Interviewer: The target is a DUF2218 domain-containing protein from Pseudomonas.

Target sequence: MLYSQATTPAAQPQRLINRLSRHWAHKFQVEQEDGRSRIDFDGSGCLLKVVDAGLWVEAWAPAEEMDELEVVIVDHLQRNAVAGETLSFAWQRRS

Starting nanobody: QVQLQESGGGLVQPGGSLRLSCAASGFTFSDYTMYWVRQAPGEGREWVSVITWNEGAKYYADSVKGRFTIARDNVKNTLYLLMDSLKSDDTAVYYCAALGGDSDTYRGNAHWGQGTQVTVSS

All structures and effects discussed here are computed predictions, with no experimental confirmation.

What happens with Ser103→Gly and Tyr106→Phe together in the binder's CDR3?

Designer: Computed binding is about unchanged. Phe106 keeps the ring against target Phe41, Glu68, Leu69 and Val72, but lacks the hydroxyl that hydrogen-bonds to target Ser44 and Glu65. The backbone hydrogen bond at binder position 103 moves from target His23 to His76, and binder Ala110 loses its bond to target Glu68. The starting nanobody remains the parent sequence, on which each mutant is built until one improves on it.

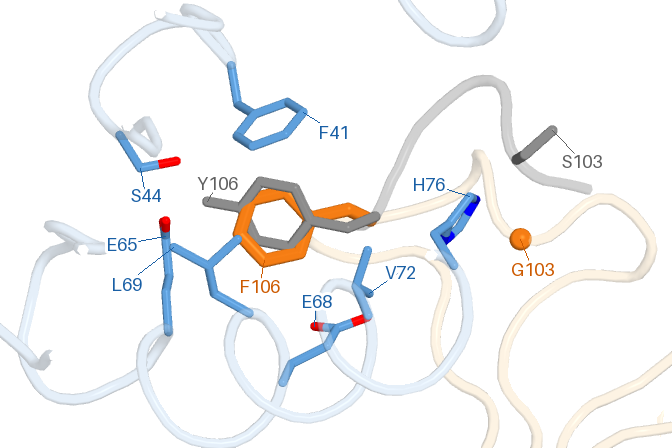
Ser103→Gly and Tyr106→Phe, with old side chains gray, new ones orange, and target residues including Phe41, Ser44, Glu65 and His76 blue. The close-ups each come from a single predicted structure, whose polar contacts are dashed; the text goes by what most predictions agree on, which may be fewer bonds.

Interviewer: What about Leu99→Thr with Asp104→Gln, in the same loop?

Designer: The pair is predicted to diminish binding. In the parent sequence, Leu99 rests on target Val71 and Val72, and Asp104 lies against target Lys27. The mutant cannot be placed reliably. Losing hydrophobic surface or a negative charge beside lysine could each be responsible.

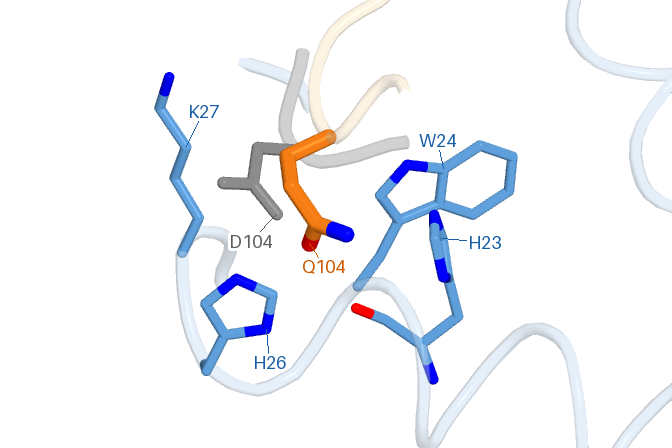
Asp104→Gln with target His23, Trp24, His26 and Lys27.

Interviewer: And Ala57→Thr in CDR2 with Asn109→Arg in CDR3?

Designer: Computed binding goes down. Binder Ala57 originally touches target Gln78, while binder Asn109 only grazes target Glu68. An arginine near glutamate sounds attractive, but there is no dependable bound structure to show a pairing or reveal which substitution hurts.

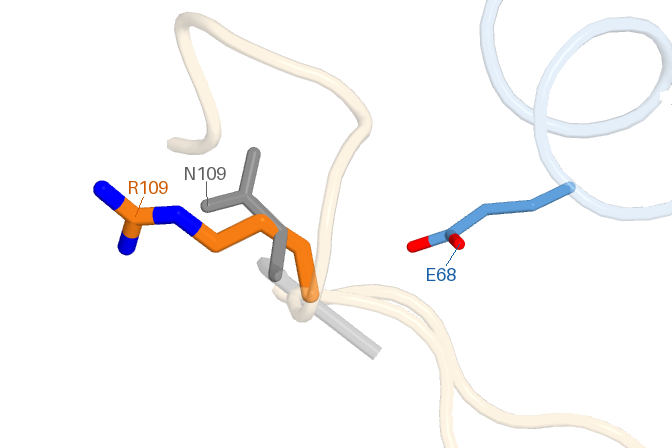
Asn109→Arg with target Glu68.

Interviewer: How does Ser103→Leu fare?

Designer: It is predicted to bind about as well as the parent sequence. A backbone hydrogen bond to target His23 gives way to leucine packing against target His76, apparently an even trade.

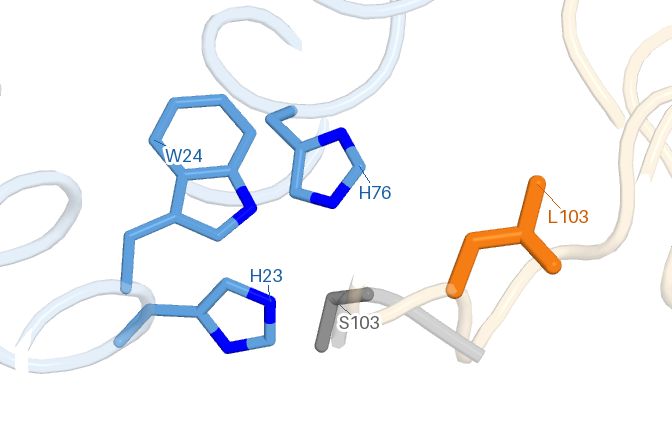
Ser103→Leu with target His23, Trp24 and His76.

Interviewer: What does the neighboring Asp102→Gly do?

Designer: It is predicted to destabilize the complex. Contacts do not explain this, since binder Asp102 has no consistent partner on the target and the mutant's placement is uncertain. Glycine may make CDR3 too flexible.

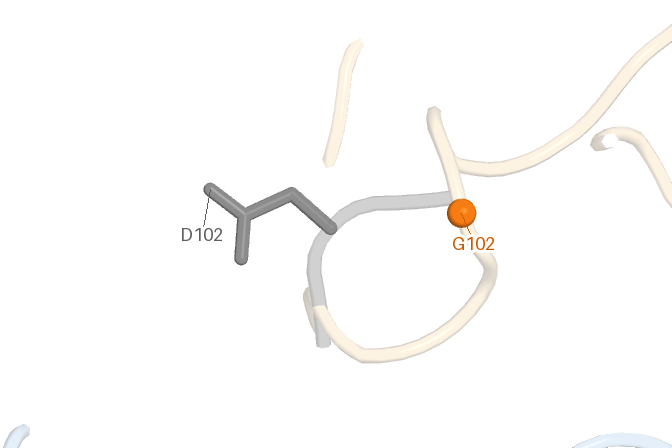
Asp102→Gly laid onto the parent sequence's pose, with no target residue near enough to draw.

Interviewer: And Arg107→Ser, further along CDR3?

Designer: This mutant is predicted to bind worse. Arg107 forms a salt bridge with target Glu65 and hydrogen-bonds to target Ser44 and the backbone of Phe41 and Asp42. Serine has neither the charge nor the reach for that network, which probably explains why no clear binding mode emerges.

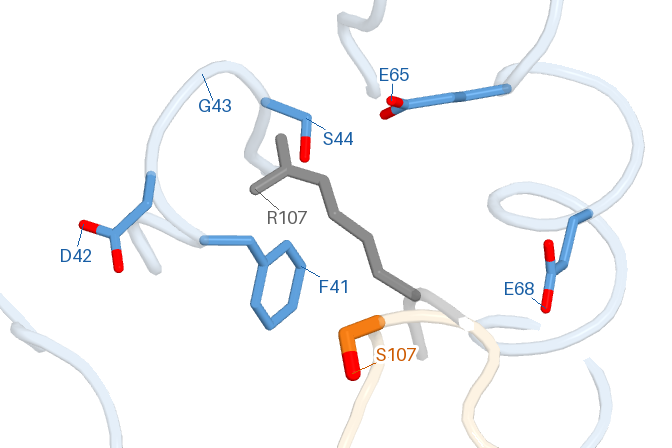
Arg107→Ser with target Phe41, Asp42, Ser44 and Glu65.

Interviewer: What about Ser103→Gly alone?

Designer: Computed binding drops. Ser103 bonds to target His23 through its backbone, which glycine could also do, yet the mutant finds no convincing position. Loop flexibility may contribute, but the same glycine is tolerated alongside Tyr106→Phe, and the contacts do not explain the difference.

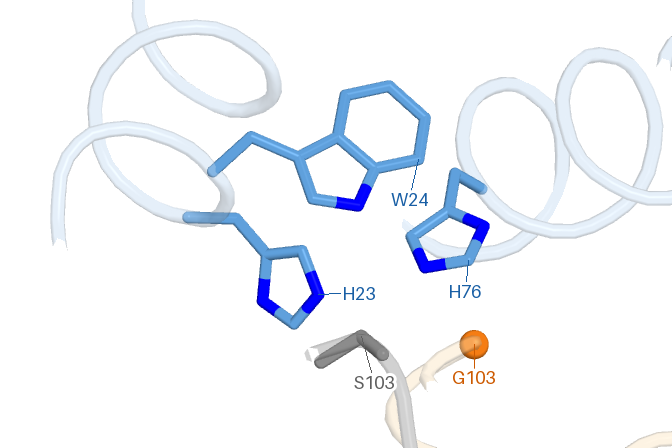
Ser103→Gly with target His23, Trp24 and His76.

Interviewer: Suppose CDR3 takes both Thr105→Trp and Arg107→Ile.

Designer: Together they are predicted to destabilize the complex. Thr105 normally lies against target Lys27 and Phe28, and the new contacts are too uncertain to read. Isoleucine, like serine, cannot reproduce the polar network of binder Arg107, though this pair alone cannot assign blame.

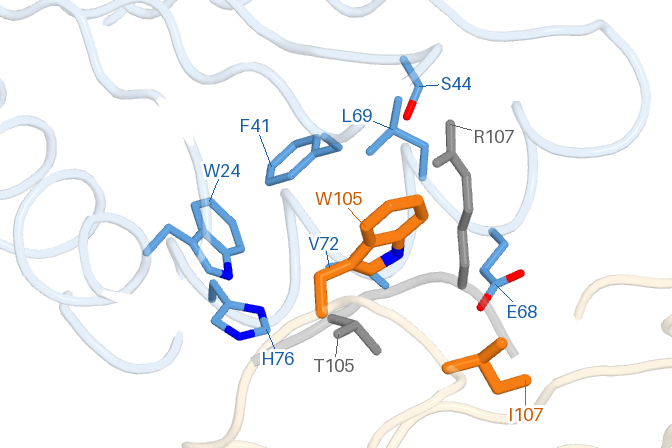
Thr105→Trp and Arg107→Ile with target residues including Trp24, Phe41, Ser44 and Glu68.

Interviewer: What comes of Tyr106→Arg?

Designer: That substitution is predicted to diminish binding. Tyrosine does two jobs, covering hydrophobic target residues Phe41, Leu69 and Val72 while hydrogen-bonding to Ser44 and Glu65. A flexible, charged arginine presumably fits this mixed surface less well, and the mutant has no trustworthy docking arrangement.

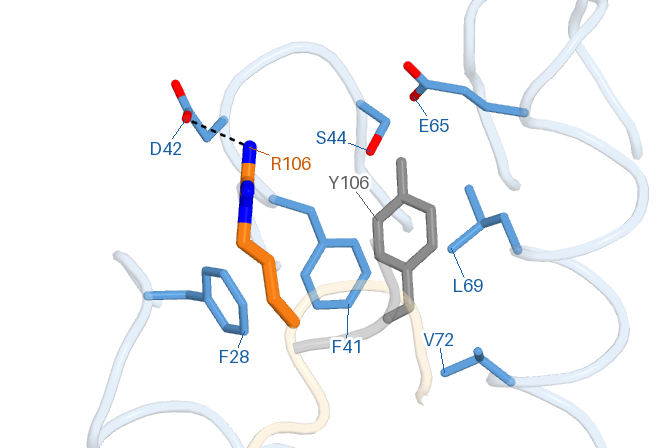
Tyr106→Arg with target Phe41, Ser44, Glu65, Leu69 and Val72.

Interviewer: And Tyr35→Asn in CDR1?

Designer: Computed binding goes down. The tyrosine ring leans on target Val71, and a short, polar asparagine would probably leave that hydrophobic side chain less covered. Where this mutant sits is unresolved.

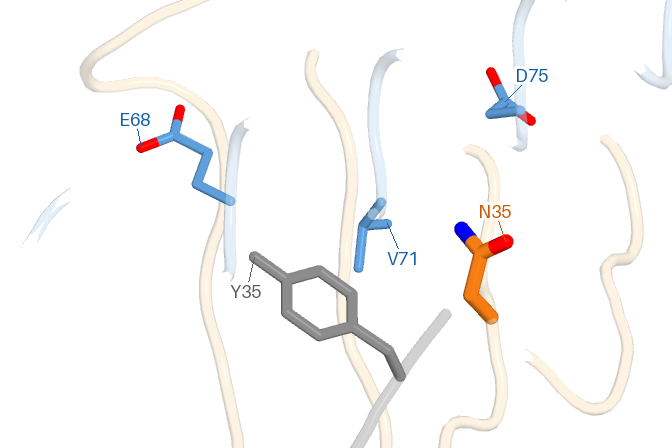
Tyr35→Asn with target Glu68, Val71 and Asp75.

Interviewer: How does Thr105→Trp behave by itself?

Designer: Predicted binding holds about level. Where threonine packs against target Lys27 and Phe28, tryptophan merely brushes Phe28 and Phe41, so its bulk adds little. This points to Arg107→Ile as the likelier problem in the earlier pair.

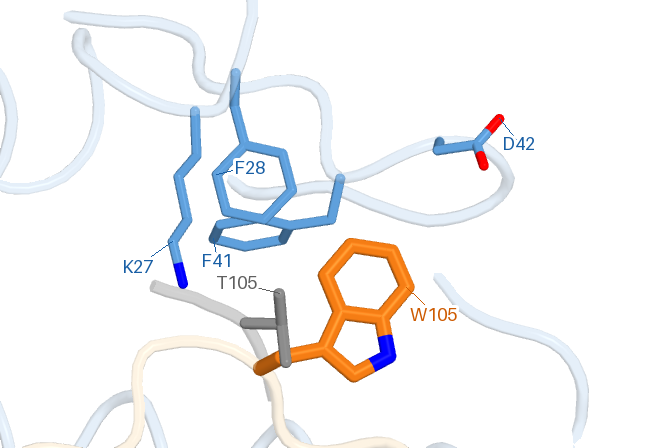
Thr105→Trp with target Lys27, Phe28, Phe41 and Asp42.

Interviewer: What about Ala57→His in CDR2?

Designer: Computed binding hardly moves. Histidine keeps the contact with target Gln78 and adds packing and a hydrogen bond to target Thr86. Losses elsewhere may cancel that: binder Gly56 and Ala110 give up their bonds to target Thr86 and Glu68, respectively, and binder Leu99 leaves target Val71.

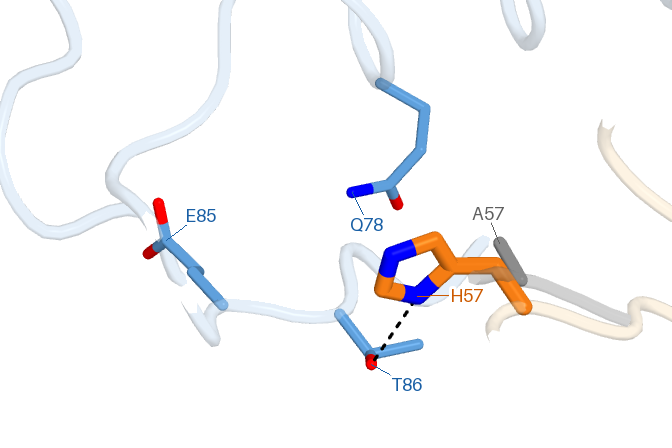
Ala57→His with target Gln78, Glu85 and Thr86.

Interviewer: And Thr52→His, also in CDR2?

Designer: The mutant is predicted to bind worse. Thr52 sits against Gln78 on a target helix. A rigid imidazole ring may fit awkwardly there, though without a reliable model of the complex that remains a guess.

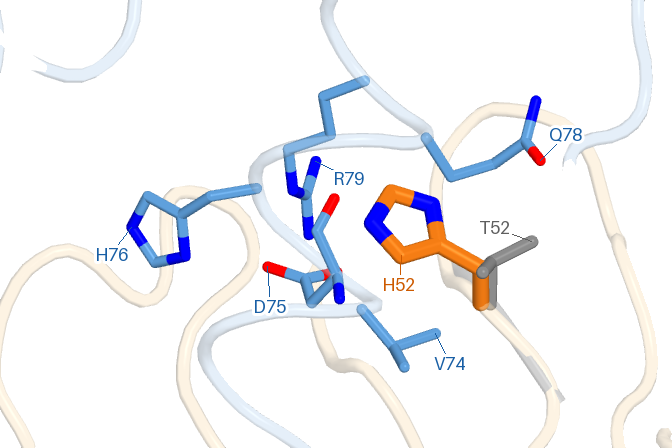
Thr52→His laid onto the parent sequence's pose, with target Val74, Asp75, Gln78 and Arg79.

Interviewer: What happens with Thr52→Leu plus Gly101→Trp in CDR3?

Designer: They are predicted to boost binding, and this mutant becomes the parent sequence. Gly101 has no lasting target contact, whereas Trp101 packs against target His23, His76 and Arg79 and hydrogen-bonds to His23. A broad indole ring suits those flat histidine and arginine groups. Leu52 exchanges threonine's contact with target Gln78 for a light touch on Val74 and Asp75.

Elsewhere, binder Tyr35 and Leu99 gain hydrogen bonds to target Glu68 and Arg79, while binder Gly56 and Tyr59 lose theirs to target Thr86 and Leu87. Binder Thr33 also stops packing against target Asp75. Tryptophan looks like the main contributor, but neither substitution is tested alone.

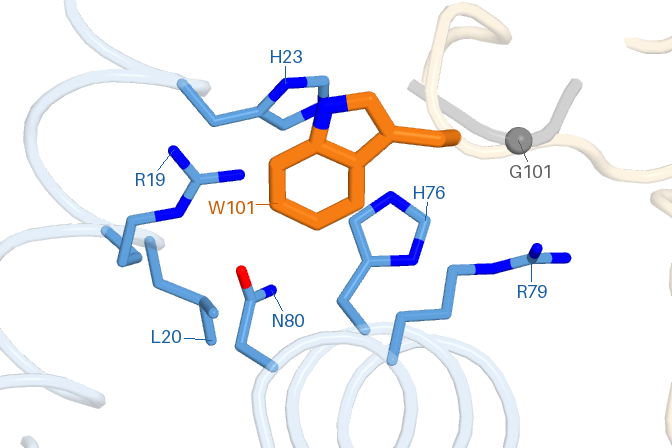
Gly101→Trp with target residues including His23, His76 and Arg79, the old binder laid onto the new pose.

Interviewer: What does Tyr106→Arg do on this parent sequence?

Designer: Computed binding stays about the same, so tyrosine is retained. Arginine abandons the contacts with target Ser44, Glu65, Glu68 and Leu69. It instead lies against target Phe28 and Phe41, bonds to the backbone of Phe41 and Asp42, and forms a salt bridge with Asp42, which seems to compensate here.

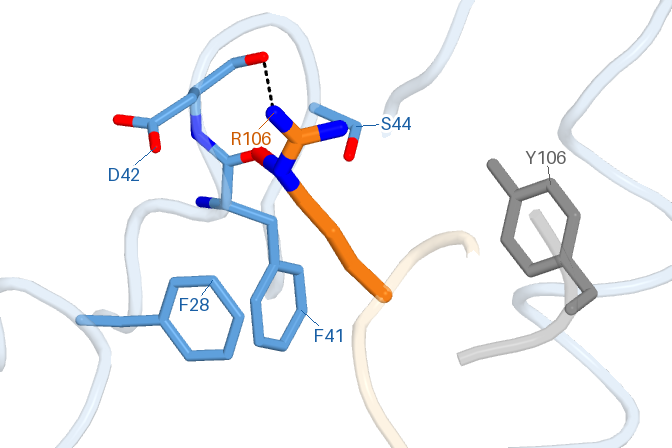
Tyr106→Arg with target Phe28, Phe41, Asp42 and Ser44, the old binder laid onto the new pose.

Interviewer: How about Val50→Met in CDR2?

Designer: It is predicted to stabilize the complex and is carried forward. Valine reaches only target Val71, while the longer methionine also reaches Val74, plausibly covering the helix's hydrophobic face more fully. Binder Tyr59 also regains its hydrogen bond to the backbone of target Leu87.

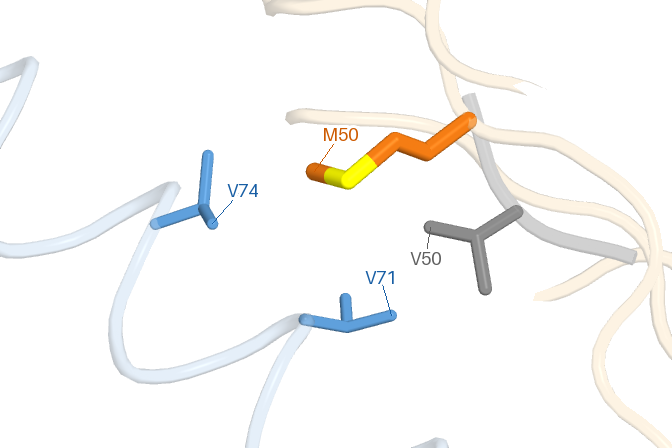
Val50→Met with target Val71 and Val74.

Interviewer: And Trp53→Asn in that loop?

Designer: Computed binding goes up, so Asn53 joins the parent sequence. Tryptophan rests on target Gln78 and Arg79, whereas asparagine scarcely reaches Arg79. The gains appear nearby: binder Thr33 hydrogen-bonds to target Arg79, and both Thr33 and Met50 pack against target Asp75, although binder Leu99 loses target Val71. Removing the bulky ring may let its neighbors settle onto the helix.

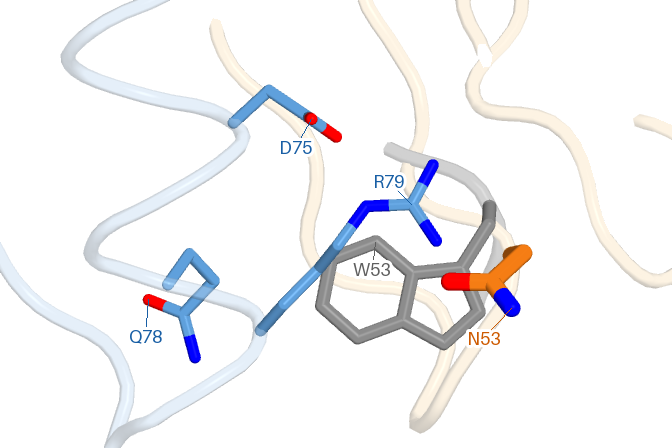
Trp53→Asn with target Asp75, Gln78 and Arg79.

Interviewer: With those in place, what does Tyr106→Arg do?

Designer: It is predicted to bind far worse, and tyrosine stays. The hydrogen bonds to target Ser44 and Glu65 disappear, along with packing on Glu65, Glu68, Leu69 and Val72. Arginine touches target Phe41 and bonds to the Asp42 backbone, but forms no salt bridge this time. Binder Arg107 loses its own bond to that backbone, suggesting the arginines compete, and binder Tyr59 loses target Phe89. A substitution tolerated in one background can be costly in another.

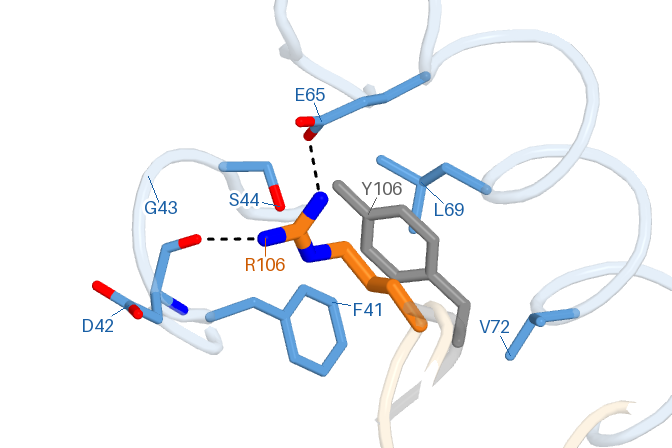
Tyr106→Arg with target residues including Phe41, Asp42, Ser44 and Glu65.

Interviewer: Which design comes out best overall?

Designer: The one carrying Val50→Met, Thr52→Leu, Trp53→Asn and Gly101→Trp. It is predicted to bind far better than the starting nanobody, with moderate confidence in the modelled interface.

Its sequence is: QVQLQESGGGLVQPGGSLRLSCAASGFTFSDYTMYWVRQAPGEGREWVSMILNNEGAKYYADSVKGRFTIARDNVKNTLYLLMDSLKSDDTAVYYCAALGWDSDTYRGNAHWGQGTQVTVSS

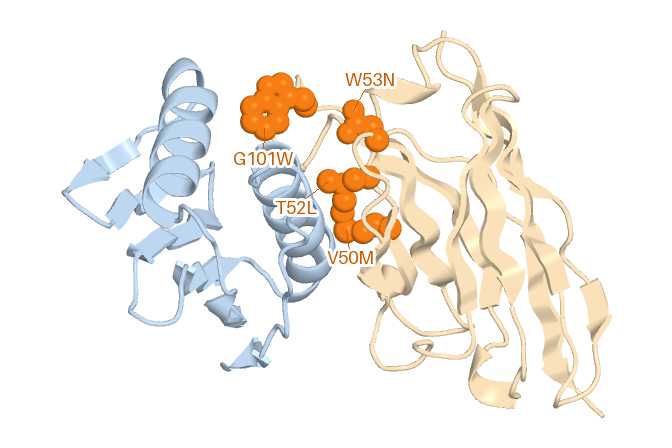
The whole final complex, with the target pale blue, the binder pale orange and side chains that differ from the start as orange spheres.

Interviewer: So what does this target want from a binder?

Designer: The predictions favor covering the target's helical surface from Val71 to Arg79 with hydrophobic and aromatic side chains: binder Tyr35, Leu99, a long Met50, and Trp101 together with Leu52. Binder Thr33 adds hydrogen bonds to target Asp75 and Arg79, and Tyr59 extends the interface to target Leu87 and Phe89. At binder position 53, a small polar asparagine is preferred to tryptophan.

Around target Asp42, Ser44 and Glu65, they favor an aromatic ring at binder position 106, whose hydroxyl appears dispensable in the one pairing tried, and a long, positive arginine at 107. Extra bulk at binder positions 57, 103 and 105 brings no predicted gain. The things to avoid are asparagine at 35, histidine at 52, a lone glycine substitution at 102 or 103, losing Arg107, and arginine at 106, which is neutral at best.